Nanobody substitutions against L-rhamnose mutarotase, one variant at a time

The surface in question is a shallow, mostly greasy patch with an acidic rim. Helices supply alanines, a tryptophan and several aspartates, two strands add hydrophobic side chains, and the loops around them bring prolines, valines and a glutamate. The target is L-rhamnose mutarotase from a Chloroflexota bacterium (possibly one domain of it), an enzyme family that interconverts the two ring forms of the sugar. The binder is a nanobody. Every structure and every binding effect below is a computed prediction; nothing here was measured.

Target sequence: MAMHSAGPYMLKEWNTSMQRIAFALPIKPDRVDEYRRTHAAVWEELQEENTRAGIRNFSVFLFGHHAIGYLECDDWDRAGAYLDASDVQARWQALHEDILDVDTASGLVPLEMLEPVFYQE
Starting binder sequence: QVQLVESGGGLVQPGGSLRLSCAASGFDLGKKYVYWVRQAPGKGPEWLSHMGGFGDNGKYTDSVKGRFTISRDNAKNTLYLQMNSLKPDDTAVYYCVARGFFRPGRYYWGQGTQVTVSS

Co-folded model of the target and the binder:
């Protein structure tokens, strides 16, 4: 009987571990104050959409010309896919179209995932 | 399930025009960052133009600004590149590329369409 030969380590379909996600967004240097203003009154509809995506403990910090986001979720690939399909999120992104510093030649969207290097419970 | 199909390439003389189309299926093009990318023989990819999930405002590199126009028709789920004042240096395979905002490593590429600008 081979039902336990692979064990749970071979089946990664059910990842229940909480993920801690951090990212950076470049902001046009002359639009940081506008970014601050939009985030002082984040739409309730967007907050609800983030909750529906499975996001918890979402904080955004400013560092120079960058927004640094931190959030927690059970499955970032699922949460990211949900947000990428969301009409509410698309409208929020449209509001920031000329605030975020997007470089066509780089081929990158502005969101840069940050590498975790330490965690303490 | 996800597919991008380019069309509209061909042979054109310098100074001519072409309009490329990219039909998307399996996802909503209006919610993605979308790009036109070209690759000439022996060169790396050149990211020419993009639109965010907003529909209206195209962005361009300096090499094509003023000559090329990106647009999309969300009802047809189709991206376009209008190319005017074509030069021999524009000869390349042109690709449509789409990606989400929150999953930056997930790129969807078309198979490409050849544009040749020659006398």
């Amino acid at each position: 009987m081979a039902m336990h030969s692979a064990g749970p380590y071979m089946l990664k379909e059910w990842n229940t571990s909480m993920q801690r996600i951090a990212f950076a967004l470049p902001i046009k240097p002359d639009r940081v104050d506008e970014y601050r203003r939009t985030h002082a009154a984040v739409w309730e509809e967007l907050q609800e959409e983030n909750t529906r995506a499975g996001i918890r403990n979402f904080s955004v910090f400013l560092f120079g010309h960058h927004a640094i986001g931190y959030l927690e979720c059970d499955d970032w690939d699922r949460a990211g896919a949900y947000l990428d399909a969301s009409d509410v999120q698309a409208r929020w992104q449209a509001l920031h179209e000329d605030i975020l510093d997007v470089d066509t030649a780089s081929g990158l969207v502005p969101l840069e995932m940050l590498e975790p290097v330490f965690y303490q419970e | 399930q996800v597919q991008l199909v380019e069309s509209g390439g061909g042979l054109v003389q310098p100074g001519g025009s072409l309009r490329l189309s990219c039909a998307a299926s399996g996802f909503d093009l209006g919610k993605k960052y979308v790009y036109w990318v070209r690759q000439a023989p022996g060169k790396g990819p050149e990211w020419l133009s993009h639109m965010g999930g907003f529909g209206d405002n195209g962005k361009y590199t300096d090499s094509v600004k003023g000559r090329f126009t990106i647009s999309r028709d969300n009802a047809k789920n189709t991206l376009y590149l209008q190319m005017n004042s074509l030069k021999p240096d524009d000869t390349a395979v042109y690709y449509c590329v789409a990606r989400g905002f929150f999953r930056p490593g997930r790129y969807y590429w078309g198979q490409g369409t050849q544009v040749t600008v020659s006398s």

Numbering runs sequentially along each chain. In the starting model, binder CDR3 does much of the work: F101 sits among target L25, Q93, L100, P110 and L111, F102 lies against W76, G80, L83, Q89 and L111, and the backbones of both hydrogen-bond to D84. R103 forms a salt bridge with D77. In CDR1, K31 pairs with D87; beside CDR2, K59 pairs with E97. Each variant below is compared with the running best, which at first is this starting design.

1. Relative to the running best, F102Y + P104L is predicted to weaken the association with the target by a large margin, so neither substitution is kept. Both sit in CDR3. F102 fills a mostly hydrophobic site lined by target W76, L83 and L111, while P104 only grazes V109, L111 and M113. The model gives no trustworthy placement for the new side chains. One possible reason is that tyrosine brings a polar hydroxyl into a greasy site, but P104L may share the blame.

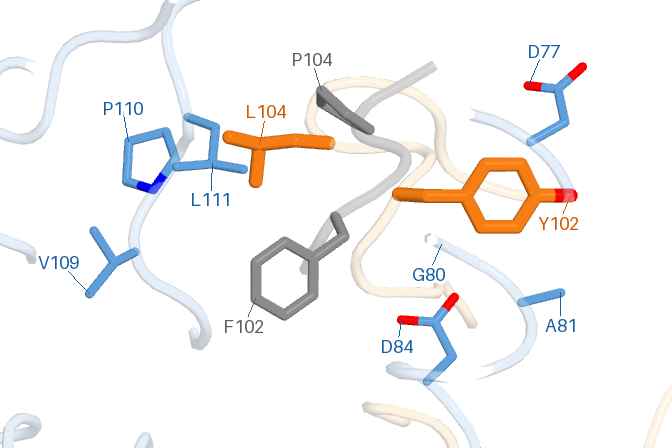
Close-up of F102Y + P104L, with the old side chains in gray, the new ones in orange and target residues including D77, D84, V109 and L111 in blue. Here and below, any dashes link polar atoms that lie close in one sampled model; the text goes by what most predictions agree on, which may be fewer bonds.

2. If the binder takes on F101Y + F102Y, its engagement with the target will likely be impaired, and the running best stays as it is. These CDR3 neighbors start out buried against the target, F101 near L25, L100 and P110, F102 near W76 and L83. Where the two tyrosines would settle is not predicted with confidence. The added hydroxyls may be poorly accommodated among those hydrophobic residues, though the pair doesn't show which position matters more.

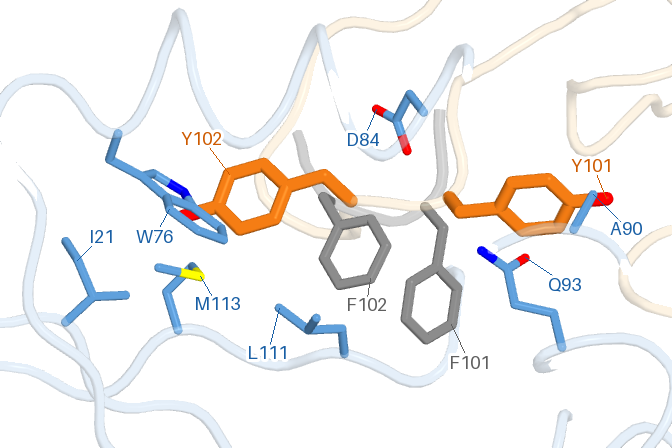
Close-up of F101Y + F102Y, the variant laid onto the earlier design's pose, with target W76, D84, Q93 and L111 drawn.

3. F54R + G100L + F102M is predicted to make binding much weaker, and all three substitutions are dropped. F54, in CDR2, lightly touches target A90 and A94; G100, in CDR3, sits near D84 and V109 without much contact; F102 has the broad contacts already described. The model can't place any of the replacements reliably. Methionine is hydrophobic but not aromatic, so losing the flat ring beside W76 is a plausible part of the cost, with the other two changes unresolved.

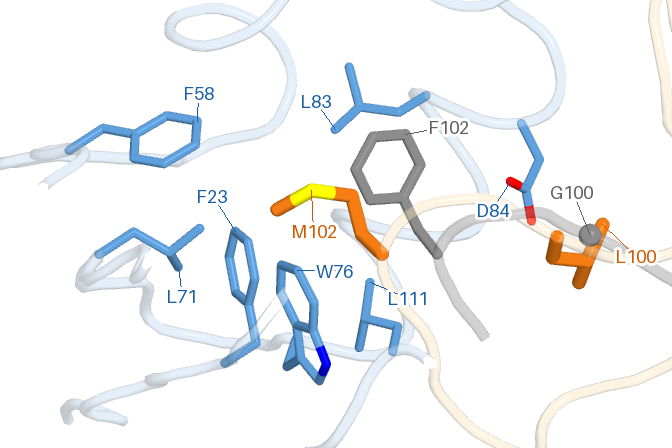
Close-up of G100L + F102M, with target F23, W76, L83, D84 and L111 drawn.

4. The F102W + R103Q change seems to help, according to the prediction, and both substitutions carry forward. In CDR3, W102 keeps every target contact F102 had, including the backbone hydrogen bond to D84, and adds F23. Q103 still rests on G80 and A81 but gives up the arginine's salt bridge with D77. P104 also gains contact with L111 and M113. The larger aromatic surface of tryptophan probably outweighs the lost charge pair, although the two changes aren't separated.

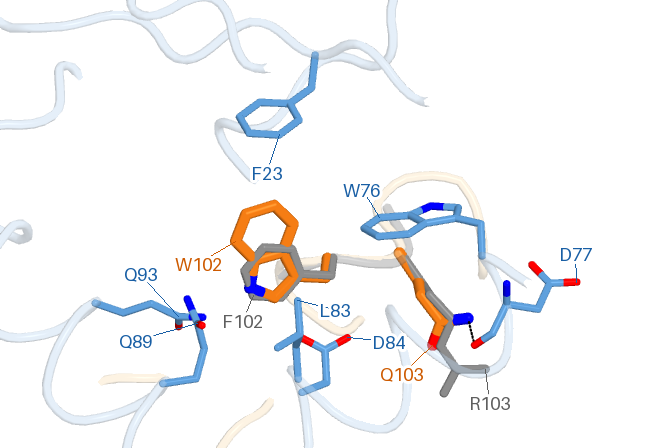
Close-up of F102W + R103Q, with target F23, W76, D77, L83 and D84 drawn.

5. If the binder undergoes Y33K + F101L, its complex with the target is expected to form far less readily, so the running best is unchanged. Y33, in CDR1, leans on target V109 and P110; F101, in CDR3, reaches L25, Q93, L100, P110 and L111. Neither replacement gets a dependable position in the model. A charged lysine is a poor match for V109 and P110, and leucine offers less surface than phenylalanine, so either change could contribute.

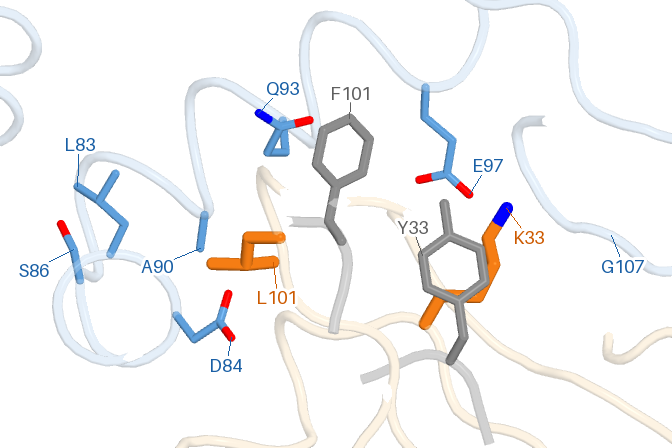
Close-up of Y33K + F101L, with target L83, D84, Q93, E97 and G107 drawn.

6. Evaluated F54I + F101L. This binder is predicted to bind much more weakly than the running best, and it is set aside. F54 had been touching target Q93 and A94 from CDR2, and I54 holds no lasting contact. L101 retains only the backbone hydrogen bond to D84, losing the side-chain contacts of F101. The whole pose moves, and K31 loses S86 while P104 loses M113. The smaller, non-aromatic L101 may no longer fill its site, but I54 changed at the same time.

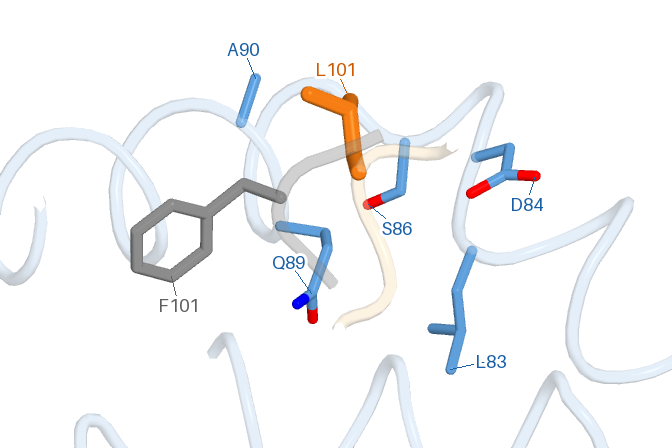
Close-up of F101L, the old binder laid onto the new pose, with target L83, D84, Q89 and A90 drawn.

7. Relative to the running best, K31L + G53P + G55S is predicted to strengthen the association with the target by a large margin, and all three substitutions carry forward. In CDR1, L31 gives up the lysine's salt bridge with D87 but stays against A85 and A90. In CDR2, P53 now meets A90 and S55 hydrogen-bonds to E97, where the two glycines had no steady contact. F54 also gains D87 and R91. Leucine suits the alanines, which may help, but the credit can't be divided among the three.

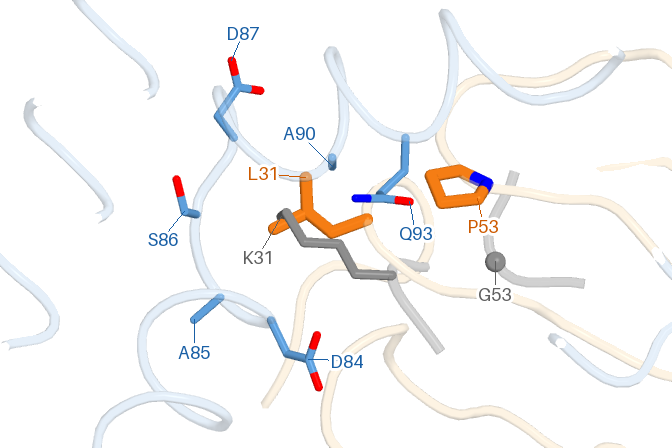
Close-up of K31L + G53P, with target A85, D87, A90 and Q93 drawn.

8. If the binder takes on L31N + K32F + F54Y, its engagement with the target will likely be impaired, so L31, K32 and F54 remain. N31 gains a hydrogen bond to target D87 and keeps A90 but loses A85. F32 lies against D84, where the K32 side chain had hydrogen-bonded to the D84 backbone. Y54 stays on A90 and R91 but leaves D87. Swapping a positive lysine for a neutral ring beside an aspartate may be one cost, among three changes made together.

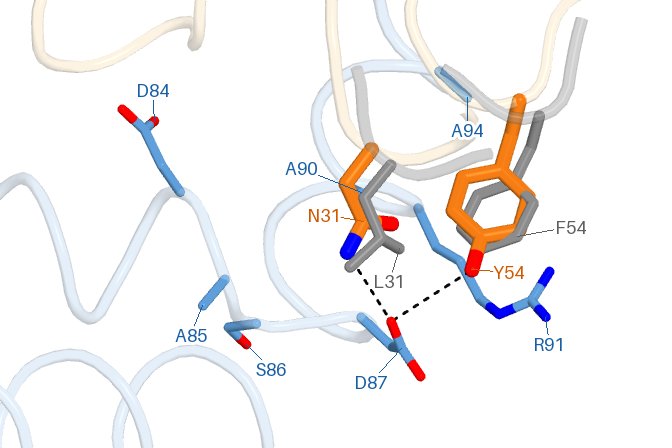
Close-up of L31N + F54Y, with target A85, D87, A90 and R91 drawn.

9. W102L + P104L is predicted to make binding much weaker, and neither substitution is kept. W102 had been covering target F23, W76, G80, L83, Q89 and L111, with P104 beside it on L111. Neither leucine can be positioned with any confidence. Leucine is hydrophobic, so greasiness alone doesn't seem to be enough here; the lost aromatic surface is a likely factor, with P104L again a possible contributor.

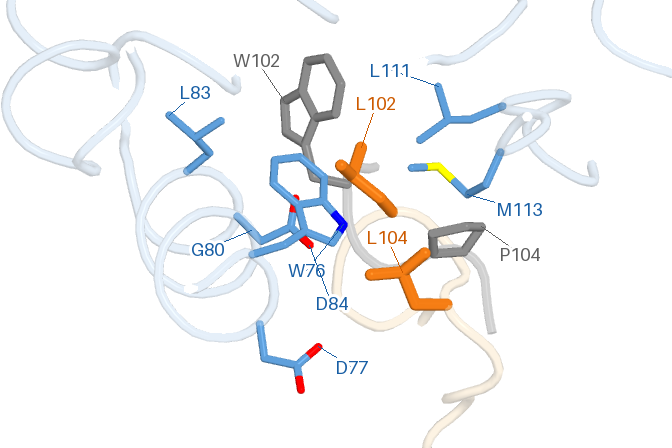
Close-up of W102L + P104L, the variant laid onto the earlier design's pose, with target W76, L83, D84 and L111 drawn.

10. The S55T + G100K change seems to hurt, and badly, in the prediction, so S55 and G100 stay. In CDR2, T55 loses the serine's hydrogen bond to target E97 and is left with only slight contact. In CDR3, K100 does reach D84, an oppositely charged partner. Elsewhere, W47 loses L108 and P53 loses A90. The extra bulk at both positions may disturb the fit, but the contacts alone don't fully explain so large a drop.

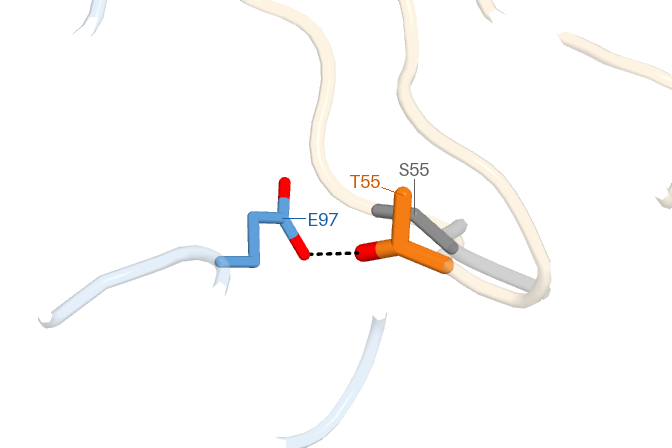
Close-up of S55T, with target E97 drawn.

11. If the binder undergoes F101R + W102L, its complex with the target is expected to form far less readily, and the running best holds. F101 sits among target L25, L100, V109 and L111, and W102 covers F23, W76 and L83. The modelled positions of R101 and L102 can't be relied on. A charged arginine is badly suited to F101's hydrophobic surroundings, while L102 again lacks an aromatic ring, so both changes are suspects.

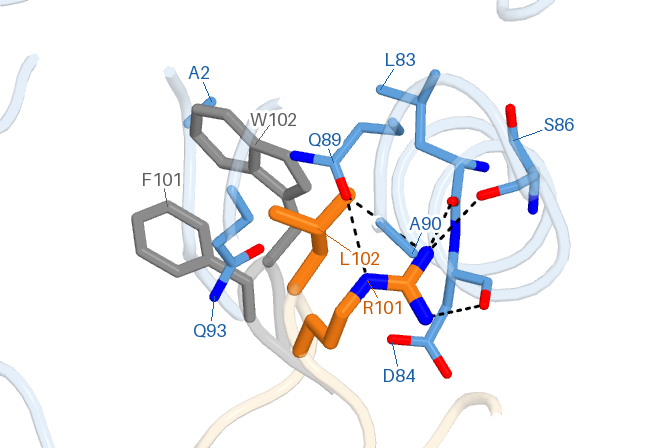
Close-up of F101R + W102L, with target L83, D84, Q89 and Q93 drawn.

12. Evaluated L31D + Y107F. This binder is predicted to bind more weakly than the running best, and both substitutions are dropped. In CDR1, D31 has only faint contact with target A85 and A90, which L31 had covered. In CDR3, F107 keeps the same contact with L108 that Y107 made. Putting a negative charge near the acidic D87 is a reasonable suspect, though Y107F can't be excluded.

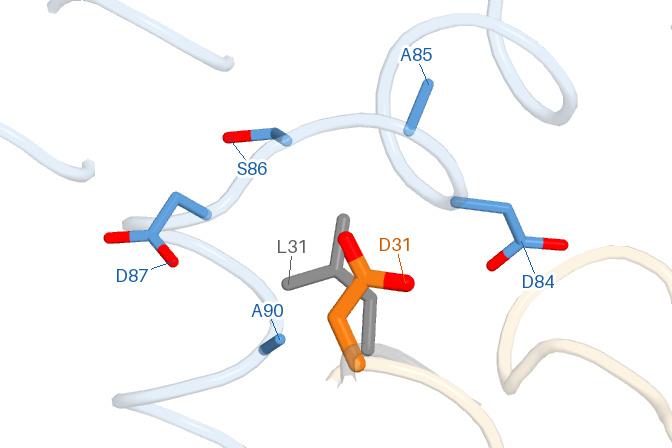
Close-up of L31D, with target A85, D87 and A90 drawn.

13. Relative to the running best, G100M + F101D is predicted to weaken the association with the target by a large margin, so G100 and F101 remain. G100 makes only slight contact with target D84, while F101 is surrounded by L25, Q93, L100, V109 and L111. The model offers no reliable placement for M100 or D101. An aspartate's charge is a poor fit for that hydrophobic site, although the bulk added at position 100 could matter too.

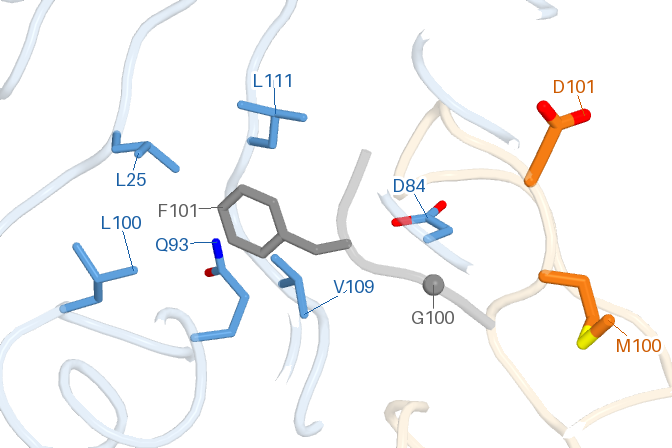
Close-up of G100M + F101D, the variant laid onto the earlier design's pose, with target L25, D84, L100 and L111 drawn.

14. If the binder takes on W102T + Q103P, its engagement with the target will likely be severely impaired, and the running best is kept. T102 still touches target W76, G80 and L83 and adds side-chain hydrogen bonds to D84 and the G80 backbone. P103 moves onto F23, L111 and M113, and R106 gains a salt bridge with D77. But the pose shifts, costing Y33 its contact with V109 and S55 its hydrogen bond to E97. Losing those distant contacts may outweigh the local gains.

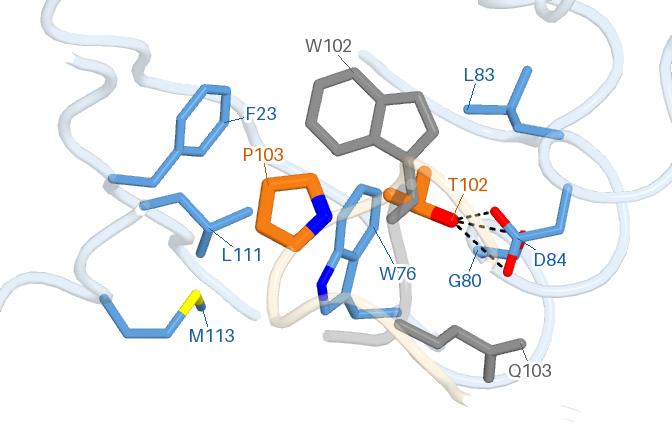
Close-up of W102T + Q103P, with target F23, W76, D84, L111 and M113 drawn.

15. G30I + F54G is predicted to make binding stronger, and both substitutions carry forward. In CDR1, I30 brushes target A90, where G30 had no steady contact. In CDR2, G54 gives up F54's contacts with D87 and R91 and is left just grazing A90 and A94. Meanwhile W47 picks up A105 and G107, and H50 hydrogen-bonds to T104. Removing the bulky ring may let the neighboring residues sit better, but I30 arrived at the same time.

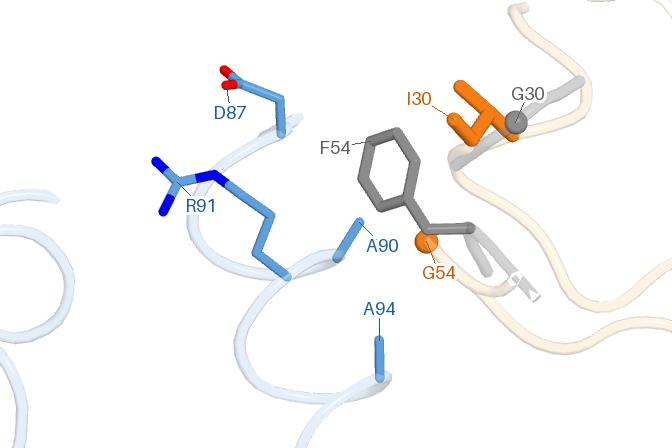
Close-up of G30I + F54G, with target D87, A90, R91 and A94 drawn.

16. The W102T + Y107L change seems to do nothing overall, by prediction, so W102 and Y107 stay. T102 loses target F23, L83, Q89 and L111 but adds side-chain hydrogen bonds to D84 and the G80 backbone. L107 drops the tyrosine's hydrogen bond to the G107 backbone, while R99 forms one there instead. The new polar contacts may roughly offset the lost aromatic ones, though the pair could also hide opposing effects.

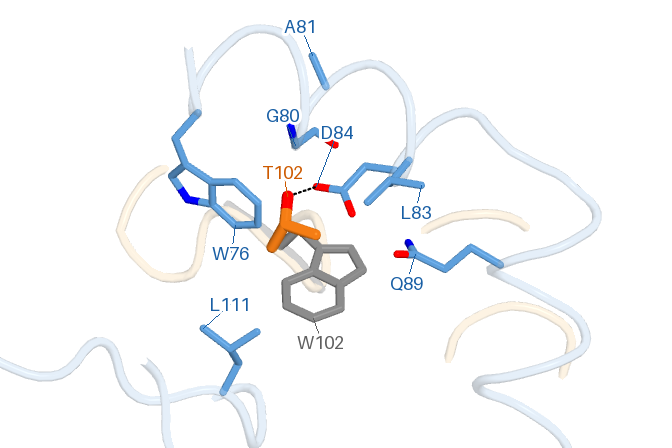
Close-up of W102T, with target W76, G80, D84, Q89 and L111 drawn.

17. If the binder undergoes I30P + F101L, its complex with the target is expected to form far less readily, so I30 and F101 are retained. I30 only skims target A90, whereas F101 touches L25, Q93, L100, V109 and L111 and hydrogen-bonds to D84 through its backbone. The model doesn't settle either new residue. F101 has far more contact to lose, so the smaller leucine is the likelier problem, but proline in CDR1 can't be ruled out.

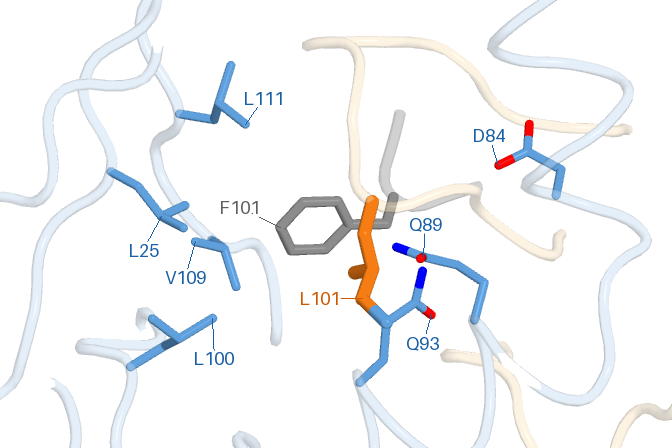
Close-up of F101L, with target L25, D84, Q93, L100 and L111 drawn.

18. Evaluated P53M + F101T + W102A. This binder is predicted to bind much more weakly than the running best, and none of the three is kept. T101 makes hydrogen bonds around target L83, D84 and Q89 but loses L25, L100, V109 and L111. A102 loses F23, Q89 and L111. M53 trades A90 for E97. The pose shifts, and K32 loses its hydrogen bond to the D84 backbone. Shrinking two large aromatics side by side probably leaves the hydrophobic site underfilled.

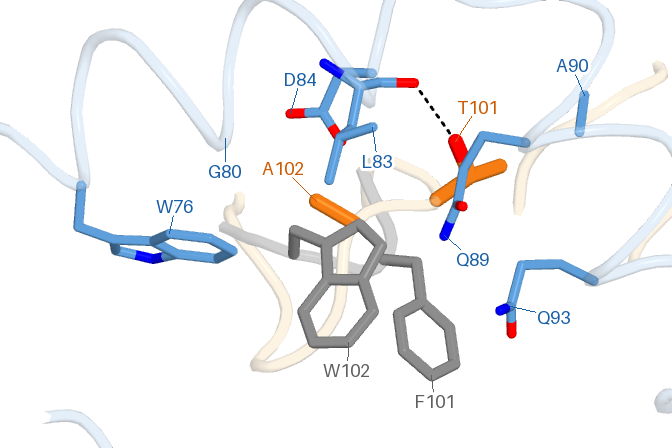
Close-up of F101T + W102A, with target W76, L83, D84, Q89 and Q93 drawn.

The overall best is therefore the design that came out of G30I + F54G. It carries G30I, K31L, G53P, F54G, G55S, F102W and R103Q, and it is predicted to bind far more strongly than the starting design.

Best binder sequence: QVQLVESGGGLVQPGGSLRLSCAASGFDLILKYVYWVRQAPGKGPEWLSHMGPGSDNGKYTDSVKGRFTISRDNAKNTLYLQMNSLKPDDTAVYYCVARGFWQPGRYYWGQGTQVTVSS

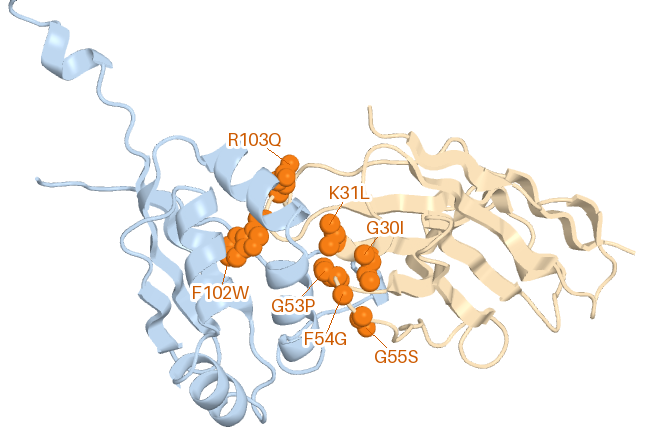
The whole best complex, with the target in pale blue, the binder in pale orange and the side chains that differ from the start as orange spheres.

So what does this target want from a binder? The predictions favor an aromatic anchor at 101. Phenylalanine sits there among target L25, L100, V109 and L111, and every variant that replaces it (with Y, L, R, D or T) is predicted to be worse, though always alongside another change. Next door, 102 favors tryptophan against F23, W76, L83 and L111. Y, M, L and A all appear in weaker variants. Threonine is the interesting exception: it hydrogen-bonds to D84 and comes out level in one pairing, yet far worse in another that includes Q103P. Glutamine at 103 is part of an improvement despite losing a salt bridge.

Around the rim, leucine at 31 suits A85 and A90, while asparagine and aspartate there both appear in weaker variants. K32, near D84, is best left alone. In CDR2, the favored set is proline at 53, glycine at 54 and serine at 55, the last hydrogen-bonding to E97. K59 keeps its salt bridge with E97 throughout the best designs.

What to avoid, on these predictions, is charge in the site around 101, bulk at G100 (L, K and M all sit in much weaker variants) and leucine at P104. Since nearly all of these substitutions were tried in combination, single-substitution versions would be the natural way to find out which ones really carry the effect.